Our starting design was a nanobody directed at Lmo0474, a protein from Listeria. Everything said here about binding was inferred from predicted structures, and neither structures nor outcomes were measured.

Here is the target: MQNDMYNNIRLSVIQLIDSKKENLKENNIKLTIIKNEKDGYVVELDNDKCMAEIVVEEPTYTPYRYISFEVVSLMDGKVKIIYSWYDDETSQWSDIEKELNKGIQFLNNFKTMEQ

And here is the starting binder: QVQLVETGGGLVQPGGSLRLSCTASGLLLPFNFMNWVRQAPGKGLEWLSGITRAGSKTYYADSVKGRFTISRDNAKNTLYLQMNSLQPDDTAVYFCAKLKPDYGDYDDYDIAILYWGQGTQVTVSS

Folding the sequences together gives this model.
Amino acid sequence: MQNDMYNNIRLSVIQLIDSKKENLKENNIKLTIIKNEKDGYVVELDNDKCMAEIVVEEPTYTPYRYISFEVVSLMDGKVKIIYSWYDDETSQWSDIEKELNKGIQFLNNFKTMEQ
Amino acid sequence: QVQLVETGGGLVQPGGSLRLSCTASGLLLPFNFMNWVRQAPGKGLEWLSGITRAGSKTYYADSVKGRFTISRDNAKNTLYLQMNSLQPDDTAVYFCAKLKPDYGDYDDYDIAILYWGQGTQVTVSS
Repeated sequence: MQNDMYNNIRLSVIQLIDSKKENLKENNIKLTIIKNEKDGYVVELDNDKCMAEIVVEEPTYTPYRYISFEVVSLMDGKVKIIYSWYDDETSQWSDIEKELNKGIQFLNNFKTMEQ
Repeated sequence: QVQLVETGGGLVQPGGSLRLSCTASGLLLPFNFMNWVRQAPGKGLEWLSGITRAGSKTYYADSVKGRFTISRDNAKNTLYLQMNSLQPDDTAVYFCAKLKPDYGDYDDYDIAILYWGQGTQVTVSS
């Protein structure tokens, strides 16, 4: 059985990420599309301070409905998760768009932390 | 509840190799960014390595870079750590772990772990 909500969300995320390609490039964020298939969309966003992974996939054995977005900092050979968002059954497109934009803002503005 | 199970530890000679595995007990390994950490006798937790859900990016602490290799097989819901050139200072209990998010509070440097297993003992001794 087709999951129309999942497919609509996946396509909307693809369109949102595509709309951000120039801004990401201007901010020295490398966009890599790892997977772009009907059963999943996975992109990675990198700069020299942090890395983000956006995963959009059909429901499986995961703590999220369709979307996970995690940003990790790369600091002195250590990794910390500095932003984490998972969608759930209450998430509307406006919530998804807001959280994706928020996490990308973390990438754009992240500063190296001391101590 | 999610329970992570580490296996593959043991006693090895200096210069030896071991391969650690991590699976979820009773549930599949549901987490995207996954990590290996260790705790030596009488010491705090040390982060060693991390890997993205897709396995396309891997990260290592300086203490293990070049000697350890993290990998995962999502079809088997299994996380691995290949450890080569082991030295006595690598003696520790090794855990696979999901780290707890740290939203910019860097004043406290303790590793916060959301999920981890019972660990597997690695002993490097002649």

The nanobody sat mostly on the target's strands. Its CDR2 loop faced an acidic patch, where binder Arg53 paired with target Glu57 and binder Lys57 with target Asp46. From CDR1, Asn32 hydrogen-bonded to target Tyr64 and Ser68, while binder Phe33 rested on a nonpolar patch. CDR3 ran alongside target Lys80 through Ser84. We'll compare each variant with the best design up to that point, the baseline. Changes always refer to the binder.

## Variant 1: N32Y and A54R

Binder Asn32 had bonded to target Tyr64 and Ser68, and binder Ala54, through its backbone, to target Glu53. All told, this variant was predicted to bind more weakly. It could not be placed reliably on the target. Either larger side chain might have crowded the interface.

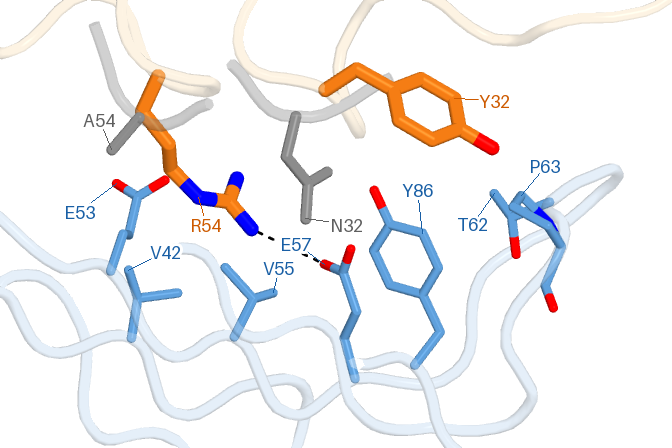
N32Y and A54R near target Glu53, Val55 and Glu57, with old side chains gray, new ones orange and target residues blue. Throughout, dashed lines are the polar contacts of just the one model drawn; the text goes by what most predictions agree on, which may be fewer bonds.

## Variant 2: F33I and K57I

Binder Phe33 had covered target Met51, Val72 and Val79, and binder Lys57 had paired with target Asp46. The two isoleucines rendered the binder less potent in the prediction. Its position was uncertain, but losing the ring, the charge or both could explain that.

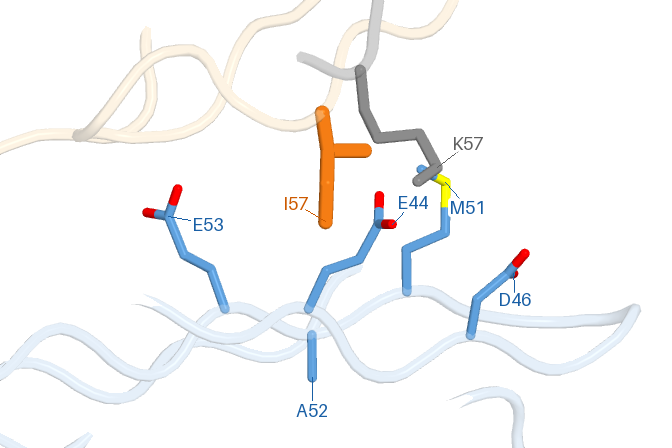
K57I beside target Glu44, Asp46 and Met51.

## Variant 3: P30G and T58S

Binder Pro30 had grazed target Tyr61 and Thr62, while binder Thr58 had no lasting contact. Taken as a pair, these changes appeared to strongly disfavor predicted binding. No dependable arrangement emerged. Glycine may have loosened CDR1, though this variant did not separate the two changes.

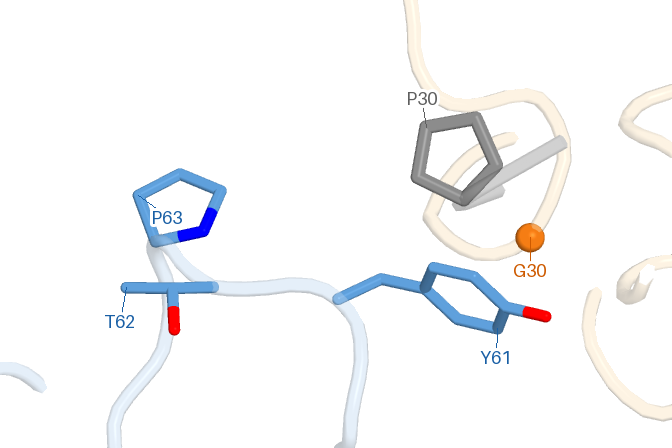
P30G near target Tyr61, Thr62 and Pro63.

## Variant 4: F33W

This change enlarged the binder ring that had rested on target Met51, Val72 and Val79. All told, the variant was predicted to bind far more weakly. It had no trustworthy placement, so we can only infer that tryptophan was too bulky for this patch.

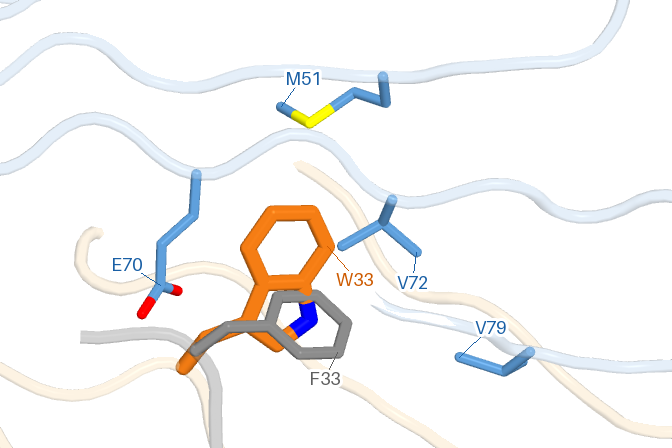
F33W among target Met51, Glu70, Val72 and Val79.

## Variant 5: F33M and Y59T

Binder Phe33 had shared target Met51 with binder Tyr59, which also leaned on target Leu74. Replacing both left the binder far less potent than the baseline, as modelled. The new contacts could not be determined. Removing both rings may have stripped away too much nonpolar packing.

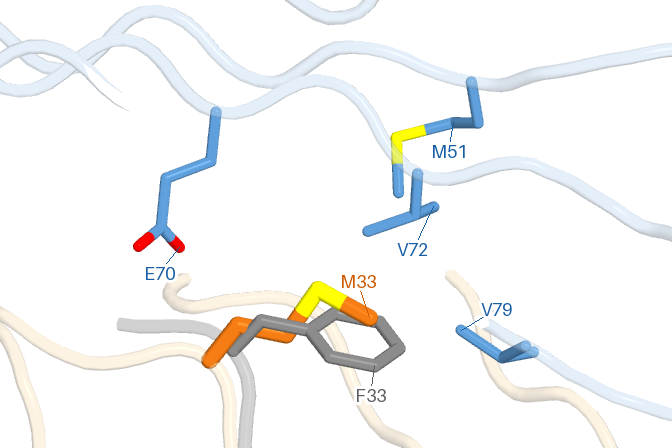
F33M, overlaid on the earlier design's pose, with target Met51, Val72 and Val79.

## Variant 6: F33L and D105T

Binder Phe33 had occupied its nonpolar patch, and binder Asp105 had brushed target Lys80. Taken together, the changes appeared neutral for predicted binding, so the baseline stayed.

Binder Leu33 kept the backbone bond to target Glu70 and nestled against target Val72, Val79 and Ile81, while binder Thr105 remained peripheral. That suggests a suitably shaped aliphatic side chain could stand in for the ring.

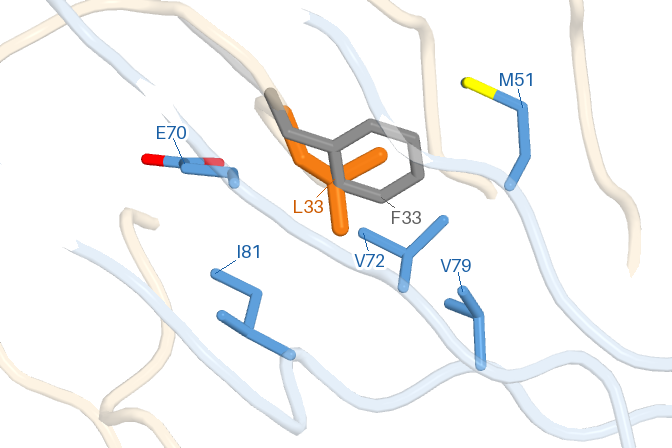
F33L with target Glu70, Val72, Val79 and Ile81.

## Variant 7: R53K

Binder Arg53 had made a salt bridge to target Glu57, lain against target Val55 and bonded through its backbone to target Glu53. All told, the variant was predicted to bind more strongly, and it became the baseline.

Lysine kept those interactions. Elsewhere, binder Pro30 gained packing against target Pro63 and Tyr86, and binder Leu99 against target Val79, though other CDR3 contacts lapsed. Perhaps the smaller cation let the loops settle differently.

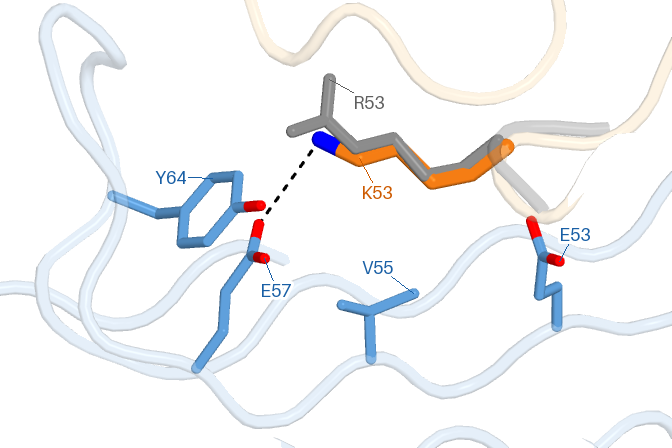
R53K beside target Glu53, Val55 and Glu57.

## Variant 8: D108W

Binder Asp108 had made only glancing contact with target Lys80. Tryptophan rendered the binder less potent than the baseline in the prediction.

The new ring spread across target Ser73, Met75, Lys80, Phe110 and Met113, while binder Tyr59 lost target Met51. These contacts don't readily explain the result, but notice that touching more of the target was no guarantee of improvement.

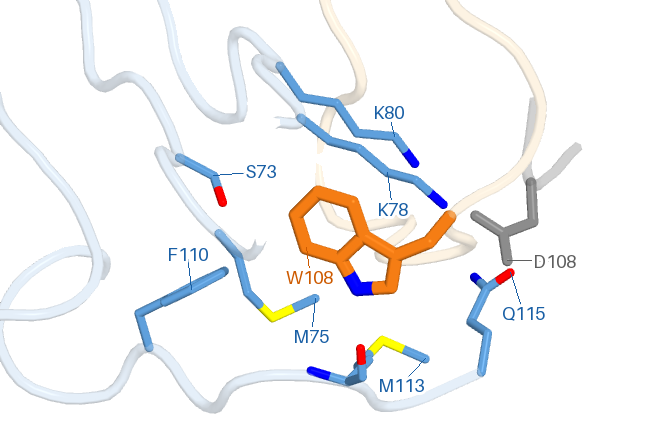
D108W, with the old binder overlaid on the new pose, near target Met75, Lys80 and Phe110.

## Variant 9: L28I and Y103D

Binder Leu28 had skimmed target Pro63, and binder Tyr103 had rested on target Tyr83 and hydrogen-bonded to target Ser84. Taken together, these changes appeared to favor predicted binding, and both were carried forward.

Binder Ile28 remained marginal, and Asp103 held no steady contact. However, binder Thr52 now met target Glu53, and binder Asp102 met target Ile82. The benefit may have been indirect, and we can't assign it to either change.

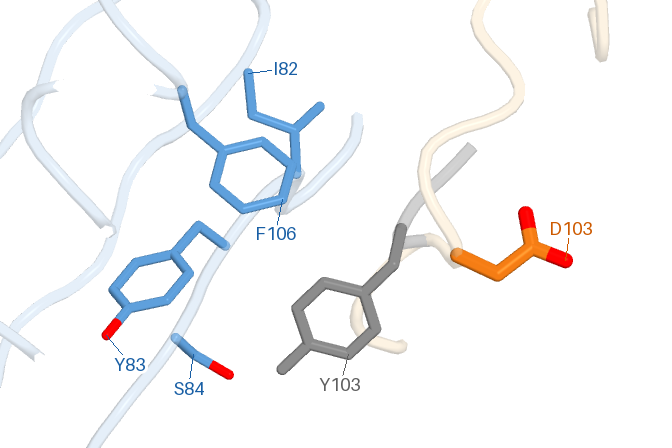
Y103D near target Ile82, Tyr83 and Ser84.

## Variant 10: K57G and D108I

Binder Lys57 had bridged target Glu44 and Asp46, and the backbone of binder Asp108 had bonded to target Lys80. All told, the variant was computed to bind more weakly.

Glycine offered only a backbone bond to target Glu44, and isoleucine scarcely reached target Lys80. The lost salt bridges were a plausible cost, although the second change also removed a bond.

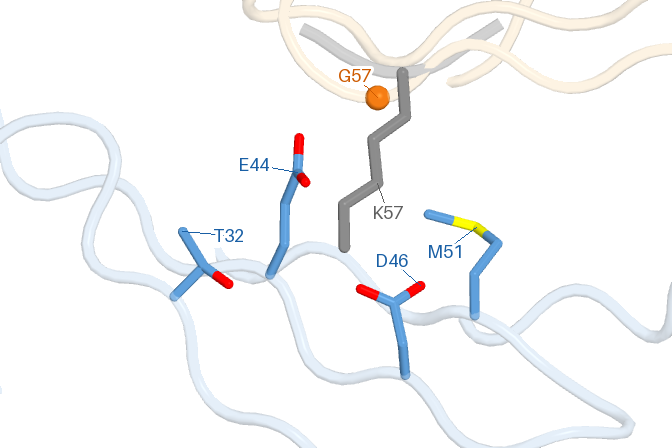
K57G beside target Glu44 and Asp46.

## Variant 11: I28L and A54D

Binder Ile28 had lightly touched target Pro63, and binder Ala54 had made a backbone bond to target Glu53. These changes left the binder far less potent, as modelled.

No reliable complex emerged. Leucine had been accommodated in earlier baselines, so suspicion fell on the aspartate, which target Glu44 and Glu53 could have repelled.

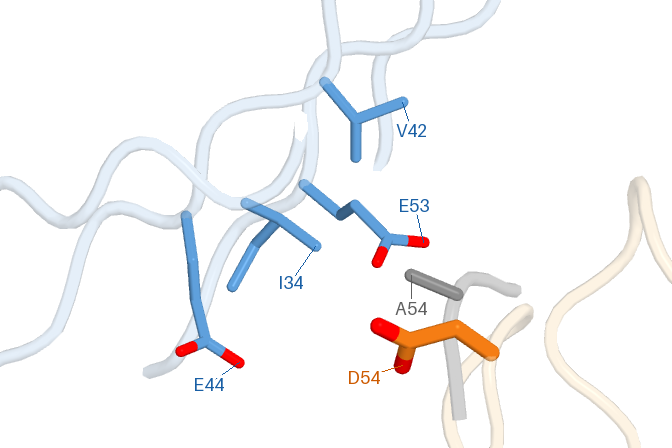
A54D near target Val42, Glu44 and Glu53.

## Variant 12: F33L and D102G

Binder Phe33 had covered target Met51, Val72 and Val79. Binder Asp102 had lain against target Lys80 and Ile82, pairing backbone to backbone with target Ile81. Taken jointly, the changes appeared to strongly disfavor predicted binding.

This time leucine kept only its backbone bond to target Glu70, and glycine lost the backbone pairing. Since leucine had been tolerated before, a more flexible CDR3 may have unseated both sites.

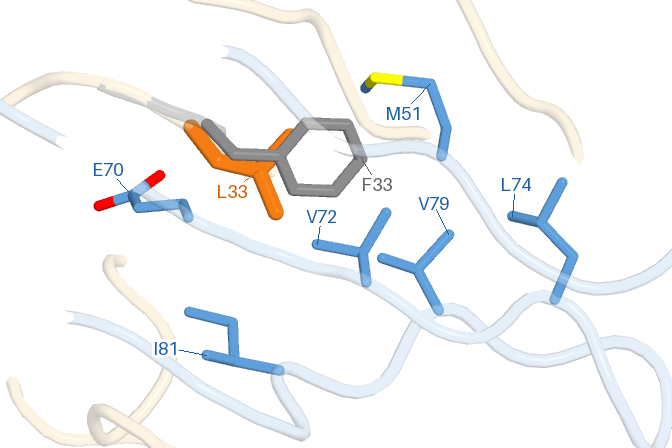
F33L with target Met51, Glu70, Val72 and Val79.

## Variant 13: K53F and L99F

Binder Lys53 had paired with target Glu57, and binder Leu99 had leaned on target Val79. All told, the variant was expected to bind more weakly.

Binder Phe53 still touched target Val55 but could make no salt bridge, while binder Phe99 reached target Val79 and Ile81. The added packing may not have repaid the lost charge.

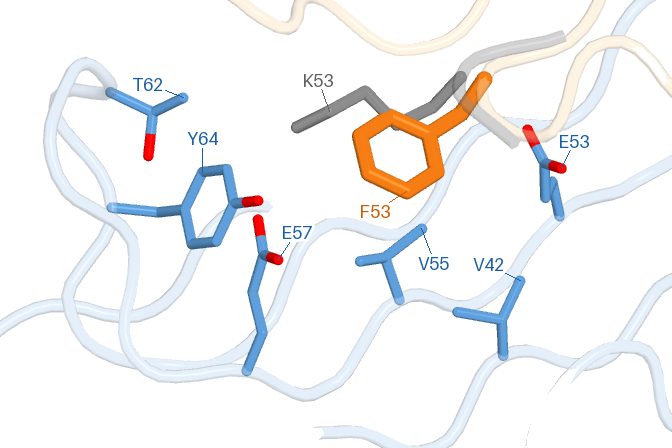
K53F beside target Glu53, Val55 and Glu57.

## Variant 14: P30G

In this baseline, binder Pro30 had rested against target Tyr86. Glycine alone rendered the binder far less potent in the prediction.

As in variant 3, no convincing pose appeared, but now the change was isolated. Proline restricts the backbone and glycine frees it, so the proline probably helped hold CDR1 in shape.

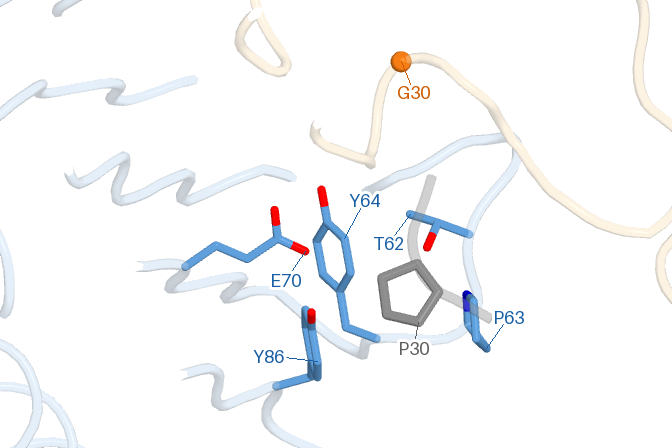
P30G, overlaid on the earlier design's pose, near target Pro63, Tyr64 and Tyr86.

## Variant 15: F31H and T52R

Binder Phe31 had grazed target Thr62. Binder Thr52 had hydrogen-bonded to target Glu44 and fitted against target Met51 and Glu53. Taken together, the changes appeared to weigh heavily against predicted binding.

Yet histidine bonded to target Tyr86, and arginine bridged target Glu44 and Asp46. Meanwhile binder Pro30, Lys53 and Ser56 all lost packing, so the new polar contacts may have come at the expense of overall fit.

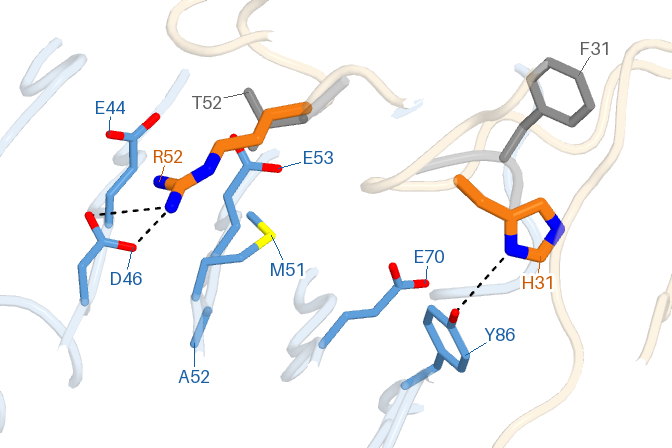
T52R and F31H with target Glu44, Asp46, Met51 and Tyr86.

## Variant 16: A54Y and D103Y

Binder Ala54 had offered just a backbone bond to target Glu53, and binder Asp103 had no consistent partner. All told, the variant was predicted to bind more strongly, and both changes entered the baseline.

Binder Tyr54 lay on target Val42 and hydrogen-bonded to target Glu57, while the restored binder Tyr103 met target Ile82, Tyr83 and Phe106. Binder Asn32 and Tyr109 also gained bonds to the target's backbone. Either new ring could have helped by covering nonpolar surface.

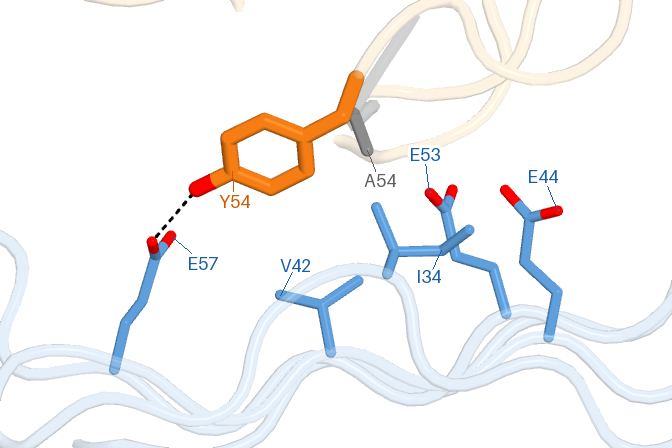
A54Y near target Val42, Glu53 and Glu57.

## Variant 17: N32H

Binder Asn32 had been hydrogen-bonding to target Ser68, Glu70 and the backbone of target Glu53. Histidine left the binder far less potent, as computed.

It bonded to target Tyr64 and Ser68, but the bonds to target Glu53 and Glu70 were gone, and binder Lys53 lost its bond to target Tyr64. The ring probably could not reproduce asparagine's compact bonding geometry.

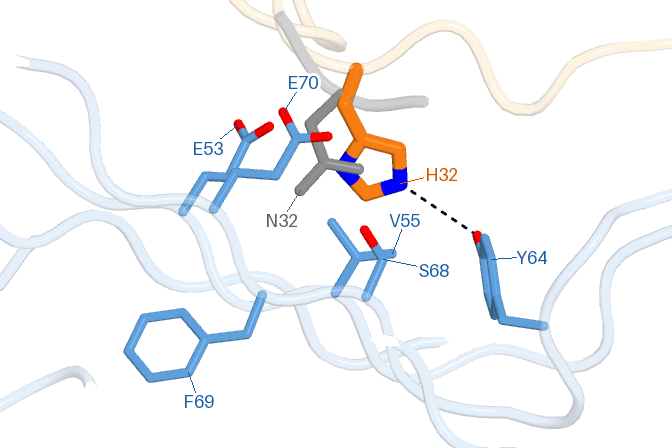
N32H among target Glu53, Tyr64, Ser68 and Glu70.

## Variant 18: K53N and Y109D

Binder Lys53 had engaged target Glu57 and Tyr64, and binder Tyr109 had stretched along target Lys78, Val79 and Lys80. Taken as a pair, the changes appeared to disfavor predicted binding.

Asparagine kept only the backbone bond to target Glu53, and aspartate just brushed target Lys78. Losing the salt bridge, the aromatic packing or both was the likely cause.

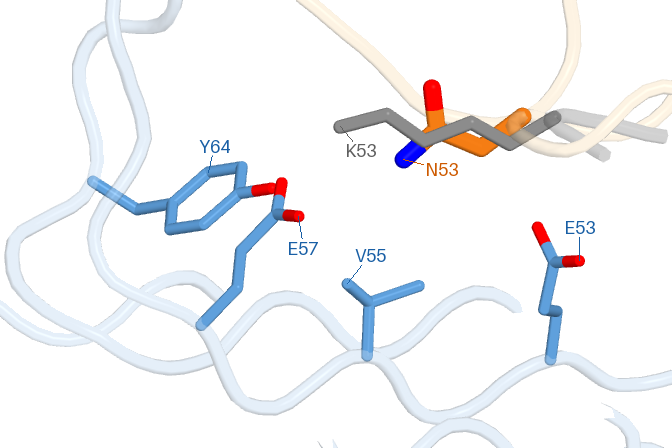
K53N beside target Glu53, Glu57 and Tyr64.

## What this target wants

The best design was variant 16, which differed from the start by L28I, R53K and A54Y. It was predicted to bind far better than the start, with moderate confidence in its modelled interface.

Here is its sequence: QVQLVETGGGLVQPGGSLRLSCTASGLILPFNFMNWVRQAPGKGLEWLSGITKYGSKTYYADSVKGRFTISRDNAKNTLYLQMNSLQPDDTAVYFCAKLKPDYGDYDDYDIAILYWGQGTQVTVSS

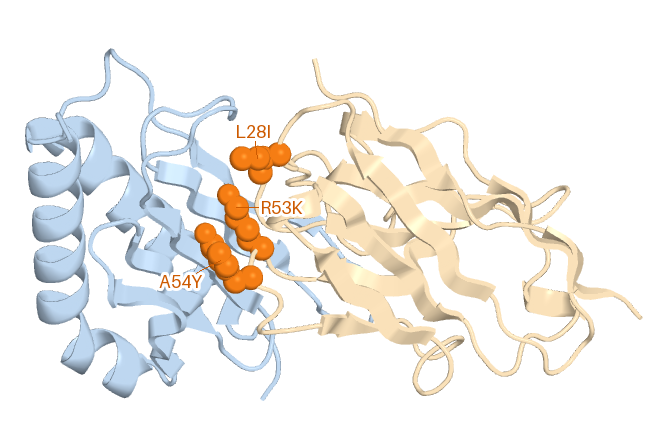
The whole final complex, with the target pale blue, the binder pale orange, and the L28I, R53K and A54Y side chains as orange spheres.

So what did the predictions favor? In the binder's CDR1, they favored a rigid Pro30, a compact, hydrogen-bonding Asn32, and Phe33 on the target's nonpolar patch around Met51 and Val72, with leucine tolerated in one setting. In CDR2, they favored Lys53 and Lys57 facing the target's Glu57, Glu44 and Asp46, accompanied in the best binder by a small Thr52 and an aromatic Tyr54.

That binder's CDR3 paired Lys98 with target Glu70 and the Asp102 backbone with target Ile81. Binder Tyr103, Tyr106 and Tyr109 supplied packing, although an improved variant had also done without Tyr103.

The clearest things to avoid in the binder were glycine at 30, histidine at 32, and tryptophan at 33 or 108. Paired changes also cautioned against an acid at 54, arginine at 52, glycine at 102 and removing the positive charge at 53 or 57. Overall, the predictions favored preserving loop shape and matching charge over simply adding contacts.